Scientist: How does a nanobody hold on to a surface where greasy and aromatic helical side chains sit beside a loop offering backbone groups and an aspartate? That is the problem at this site on a transglycosylase SLT domain-containing protein.

The target sequence is MPLARLLCLNWCRLAAALLLVASSVAAHAASGDCFEQAGTYQGVNPTVLRAIVWFESKGDAGAIHRNADGSVDIGQAQINSIHFGTLARYGVPRHALTDACVNVFVAAWLLKQKMVRHGNTWRAIGAYHSETPAHRDAYARSIQRVLMSWGELRADR

The starting nanobody is EVQLQASGGGLVQPGGSLRLSCAASGIFRPFAYMSWYRQAPGKQREVVATISLSGSTKYQDSVEGRFTISRDMAKNTVYLQMNSLKPEDTAVYFCNARALFDPDGNYWGQGTQVTVSS

Colleague: It has to cover the nonpolar parts while giving the polar groups partners. Everything I describe, structures and outcomes alike, comes from computational prediction and may not match real binding. Numbering runs sequentially along each chain, with no antibody scheme.

At the start, binder F28 and P30 in CDR1, L53 in CDR2, and L100 and F101 in CDR3 surround a target patch that includes Y41, V92, F105 and W109. Binder S52 and S54 hydrogen-bond to target D99, and the backbones of binder F101 and D102 bond to that of target Y90.

Scientist: What does S52N+L53S do in CDR2?

Colleague: It is predicted to weaken binding. Binder S52 bonds to target D99 and L53 lies against target C101, V102 and F105, but the variant has no reliable placement. Losing a hydrophobic side chain or disturbing the hydrogen bond could each be responsible. The starting design remains the parent sequence, the best so far, on which the next substitutions are made.

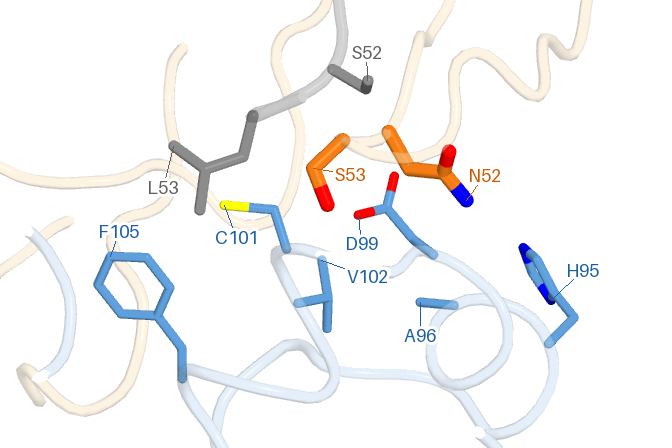
S52N+L53S near target D99, C101, V102 and F105, with old side chains gray, new ones orange and target residues blue. Here and below, any dashes link polar atoms that lie close in one sampled model; a bond that most other predictions lack is treated as absent in the text.

Scientist: And R29H+L53V?

Colleague: This design ranks worse, with an uncertain pose, and is dropped. Binder R29 in CDR1 only grazes target Y41, whereas L53 meets three target residues. Valine may be too short to reach them, though the histidine could also contribute.

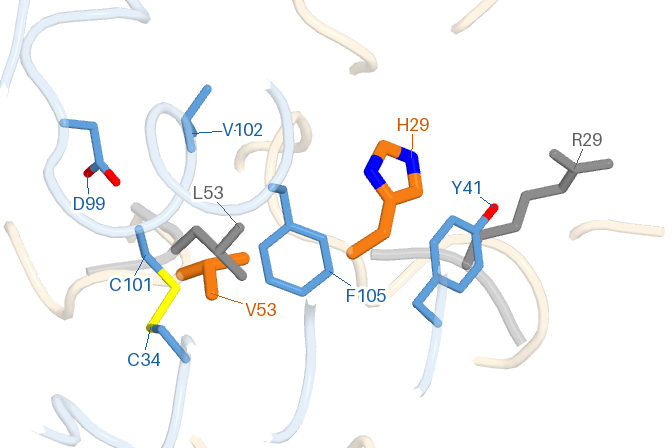
R29H+L53V laid onto the earlier pose, near target Y41, C101, V102 and F105.

Scientist: What about R98Y in CDR3?

Colleague: The predicted effect is positive. The binder's arginine hardly reaches target G91, while tyrosine rests against it. Glycine leaves its backbone exposed, which plausibly suits a flat ring better than a flexible, charged chain. Y98 enters the parent sequence.

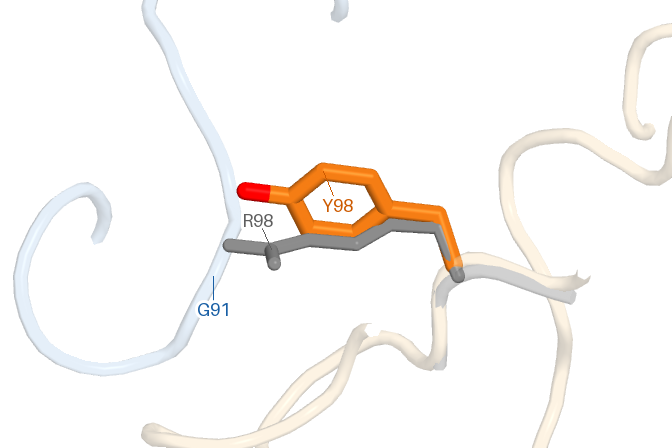
R98Y beside target G91.

Scientist: How does F28W fare in CDR1?

Colleague: It is predicted to strengthen binding, and is carried forward. Phenylalanine contacts target Y41, while tryptophan spans both Y41 and F105, so the larger ring probably covers more of the aromatic patch. Binder Y33 also gains a contact with target A96.

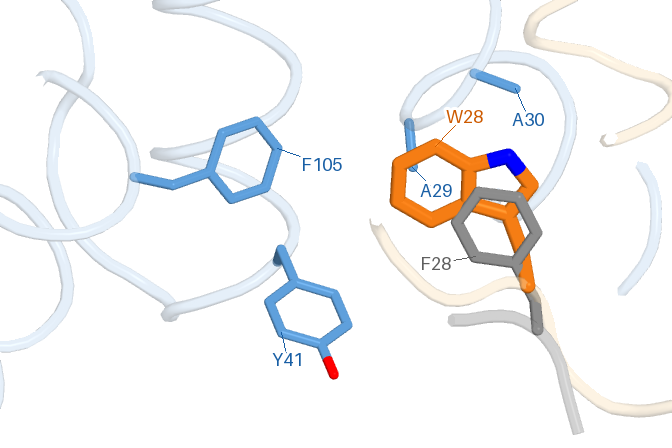
F28W near target Y41 and F105, with the old binder laid onto the new pose.

Scientist: What happens with P30Y+D102W?

Colleague: The design ranks far worse and is set aside. In the parent sequence, binder P30 nestles against target Y41 and F105, and D102 makes a backbone bond to target Y90. With two bulky rings added, no dependable pose emerges. Crowding is plausible, but this pair cannot show where.

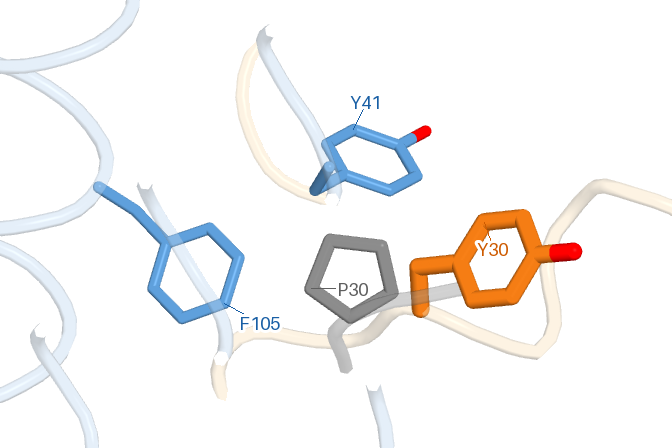
P30Y laid onto the earlier pose, near target Y41 and F105.

Scientist: And Y98F+D102E, both in CDR3?

Colleague: Together they are predicted to boost binding, and both join the parent sequence. Binder F98 loses the tyrosine's contact with target G91, E102 keeps the backbone bond to target Y90, and the pose shifts. These contacts don't explain the gain, and neither substitution can be credited alone.

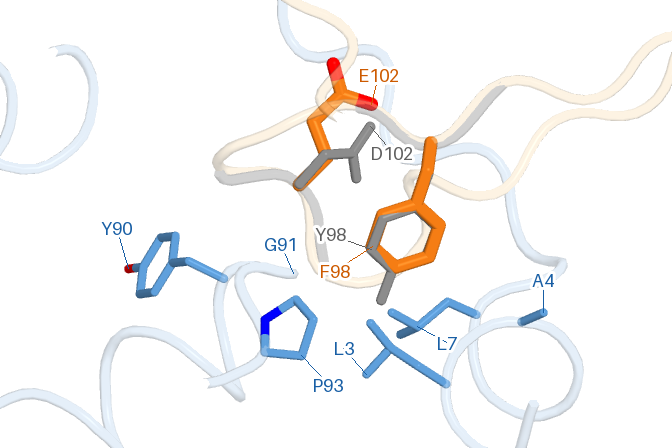
Y98F+D102E near target Y90, G91 and P93, with the old binder laid onto the new pose.

Scientist: What comes of F101N+G105Y in the same loop?

Colleague: The predicted effect is strongly negative, so neither stays. Binder F101 lies among target V92, F105, V106 and W109 and bonds to the Y90 backbone, while binder G105 has no consistent contact. The variant cannot be placed with confidence. A small polar amide seems a poor filler for that hydrophobic hollow, although replacing glycine might also distort the loop.

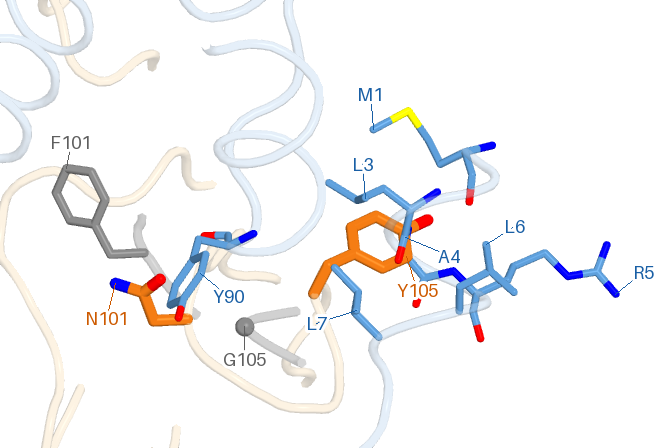
F101N+G105Y laid onto the earlier pose, with target Y90 and N-terminal residues including L3 and L7.

Scientist: How about F98L+D104N?

Colleague: This design is predicted to bind better and becomes the parent sequence. Where binder F98 has no stable contact, leucine meets target P93, a natural nonpolar partner. Binder Y33 also picks up target H95. Neither D104 nor N104 touches the target consistently, but removing that charge could still matter, so the gain belongs to the pair.

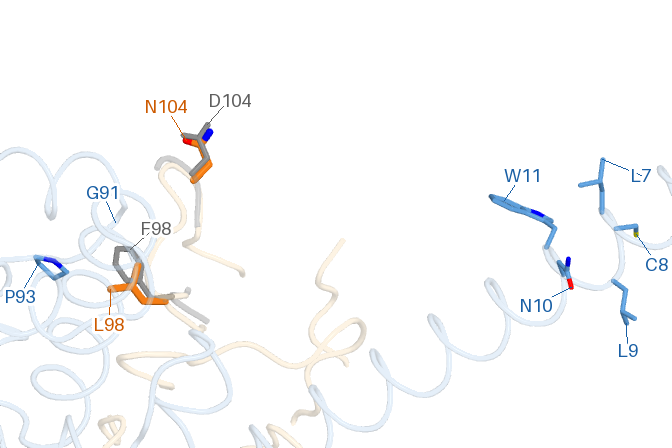
F98L+D104N with target G91, P93 and the stretch from L7 to W11.

Scientist: What does L98E+E102S give?

Colleague: It is predicted to diminish binding and is not kept. Glutamate at binder position 98 gives up target P93, and binder Y33 loses target H95. S102 retains the bond to target Y90, as a backbone interaction can. A charge facing proline is the likelier cause, though it is not isolated.

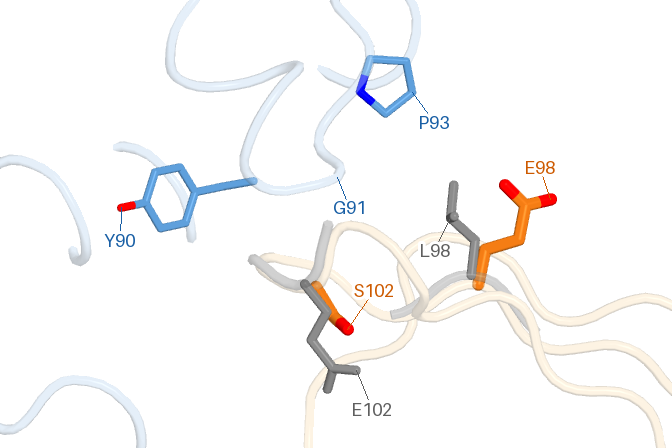
L98E+E102S near target Y90, G91 and P93.

Scientist: And P30Y by itself?

Colleague: It ranks far worse, so proline stays. Tyrosine keeps target Y41 and F105 and adds Q37, while binder M73 in the framework reaches target A30 and binder L98 reaches G91. However, binder W28 loses target Y41 and binder L100 loses V92. I infer that the big ring displaces its neighbors, or that the loop needs proline's rigidity. This substitution might also suffice to explain the P30Y+D102W result.

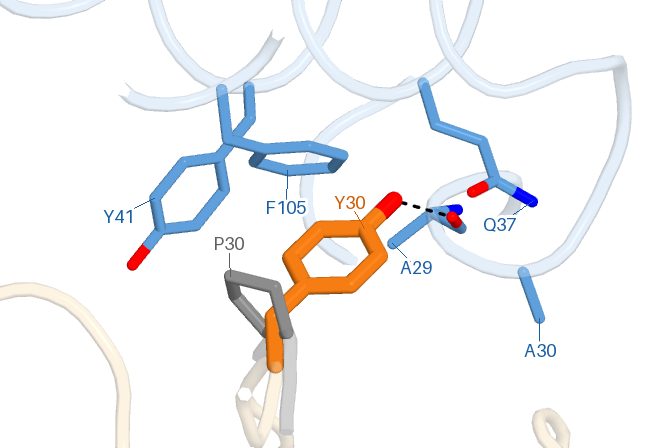
P30Y near target Q37, Y41 and F105.

Scientist: What is the effect of P103K in CDR3?

Colleague: Predicted binding is essentially unchanged. The binder's proline only skims target R89, Y90 and G91, whereas lysine lies along Y90. Meanwhile binder Y33 loses target H95 and binder L98 loses P93, so gains and losses may cancel. The parent sequence keeps P103.

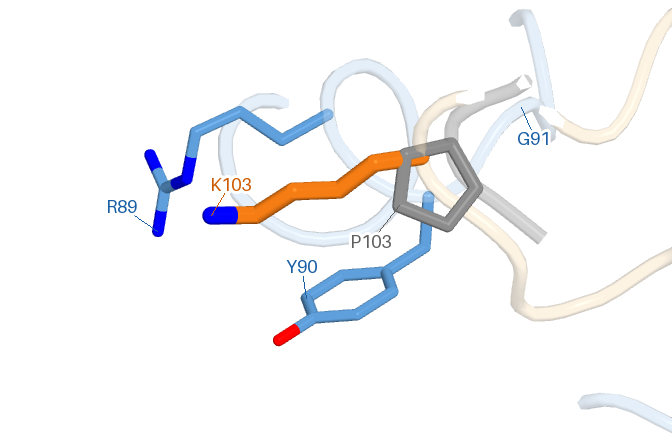
P103K beside target R89, Y90 and G91.

Scientist: What about Y33N+S54N, across CDR1 and CDR2?

Colleague: The design is predicted to bind much worse and is discarded. Binder Y33 covers target H95 and A96, and S54 bonds to target D99 through both backbone and side chain. The variant has no trustworthy pose. Asparagine may be too small to replace the ring, or too long to copy serine's bonding geometry.

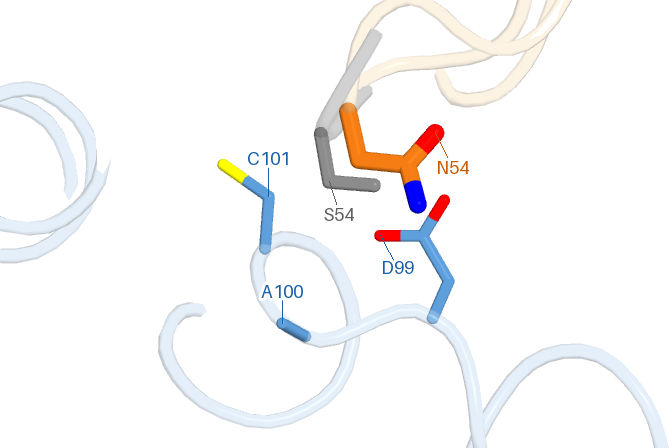
S54N near target D99, A100 and C101.

Scientist: And Y33N+L98T?

Colleague: The predicted effect is a large loss, and the parent sequence stands. Binder N33 and T98 make no steady contact, leaving behind target H95, A96 and P93. Binder M73 gains target C101 and binder F101 gains Y41, apparently without compensating. Both new side chains are shorter and more polar, and probably cannot reach across to this stretch.

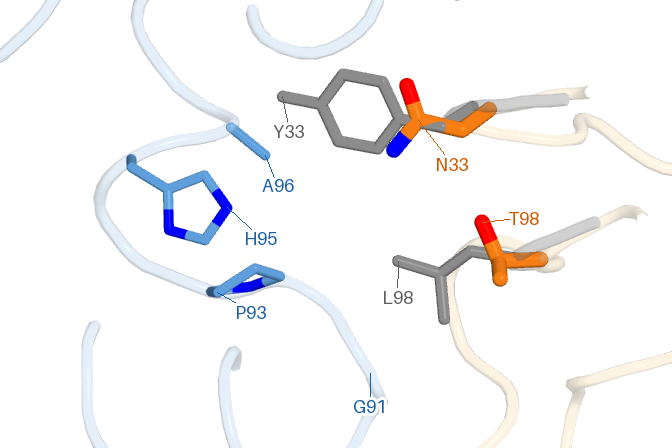
Y33N+L98T near target G91, P93, H95 and A96.

Scientist: F101Y adds just a hydroxyl. What does it do?

Colleague: It is predicted to weaken binding, so phenylalanine is retained. Tyrosine keeps target F105, W109 and the Y90 backbone bond, and even hydrogen-bonds to the backbone of F105. But it trades target V92 and V106 for Y41 and Q42, and binder E102 loses its bond to Y90, although binder L98 gains target G91. Accommodating the hydroxyl seems to pull the ring away from the valines, costing more than the new bond returns.

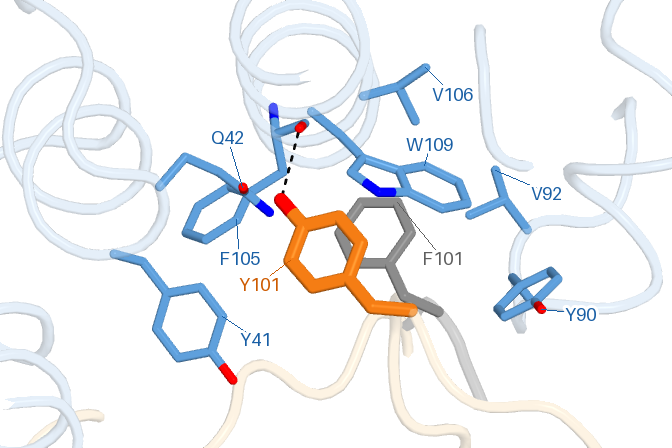
F101Y among target Y41, Q42, Y90, V92, F105, V106 and W109.

Scientist: How does Y33H compare?

Colleague: It ranks far worse and is not adopted. Histidine fails to maintain the binder tyrosine's contacts with target H95 and A96. This lone substitution shows that position 33 matters in the model, and suggests that a smaller, more polar ring lacks the necessary reach. That fits both Y33N designs too.

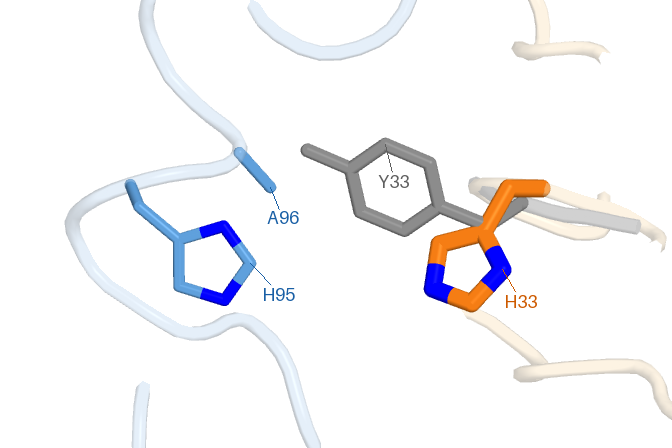
Y33H beside target H95 and A96.

Scientist: And L53W in CDR2?

Colleague: It is predicted to diminish binding sharply, so leucine remains. Tryptophan keeps target C101 and F105 and hydrogen-bonds to Q37, but loses V102. Binder S54 gains target C101 and binder L98 gains G91, yet binder Y33 loses both H95 and A96. The bulk probably tilts the nanobody. With the serine and valine designs, this suggests a spot sized for leucine.

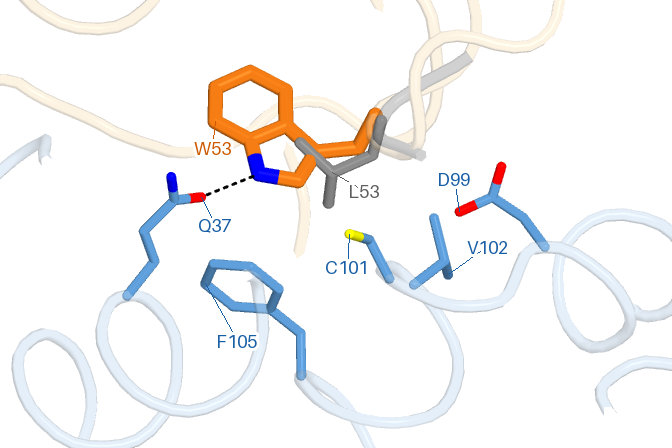
L53W near target Q37, D99, C101, V102 and F105.

Scientist: Which design is best overall?

Colleague: The one that emerges from F98L+D104N. Relative to the start it carries F28W+R98L+D102E+D104N, ranks far better, and has a confidently predicted interface.

Its sequence is EVQLQASGGGLVQPGGSLRLSCAASGIWRPFAYMSWYRQAPGKQREVVATISLSGSTKYQDSVEGRFTISRDMAKNTVYLQMNSLKPEDTAVYFCNALALFEPNGNYWGQGTQVTVSS

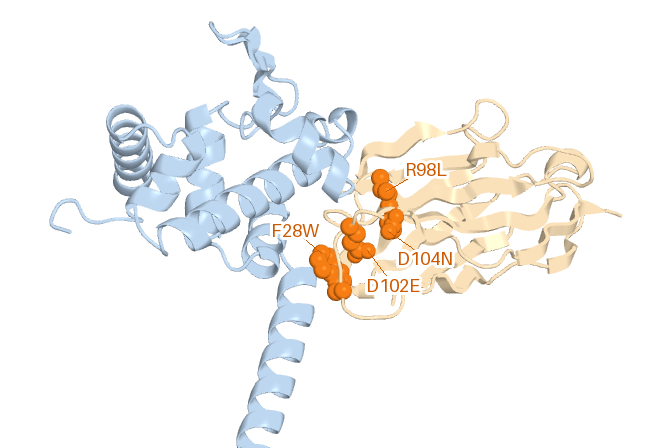
The final complex, with the target pale blue, the binder pale orange and side chains that differ from the start as orange spheres.

Scientist: So what does this target want from a binder?

Colleague: The predictions favor closely fitted nonpolar side chains around target F105. On the binder, that means a large aromatic W28 over target A30, Y41 and F105, a compact P30 beside it, and a medium-sized L53 against target C101, V102 and F105. Binder L100 covers target V92 and F105, and F101 supplies a ring without a hydroxyl for the hollow lined by V92, F105, V106 and W109.

At the edge, they favor binder Y33 across target H95 and A96, and an uncharged residue such as L98 by target P93. The polar anchors are the binder's small hydroxyl residues S52 and S54 at target D99, and the backbone of binder positions 101 and 102 at target Y90.

They disfavor extra bulk at binder positions 30 and 53, smaller polar residues at 33, and added polarity at 101. Designs with smaller residues at 53, or glutamate or threonine at 98, also rank worse, though each carries a second substitution. Above all, the predictions argue against gaining a contact or hydrogen bond at the price of those already in place.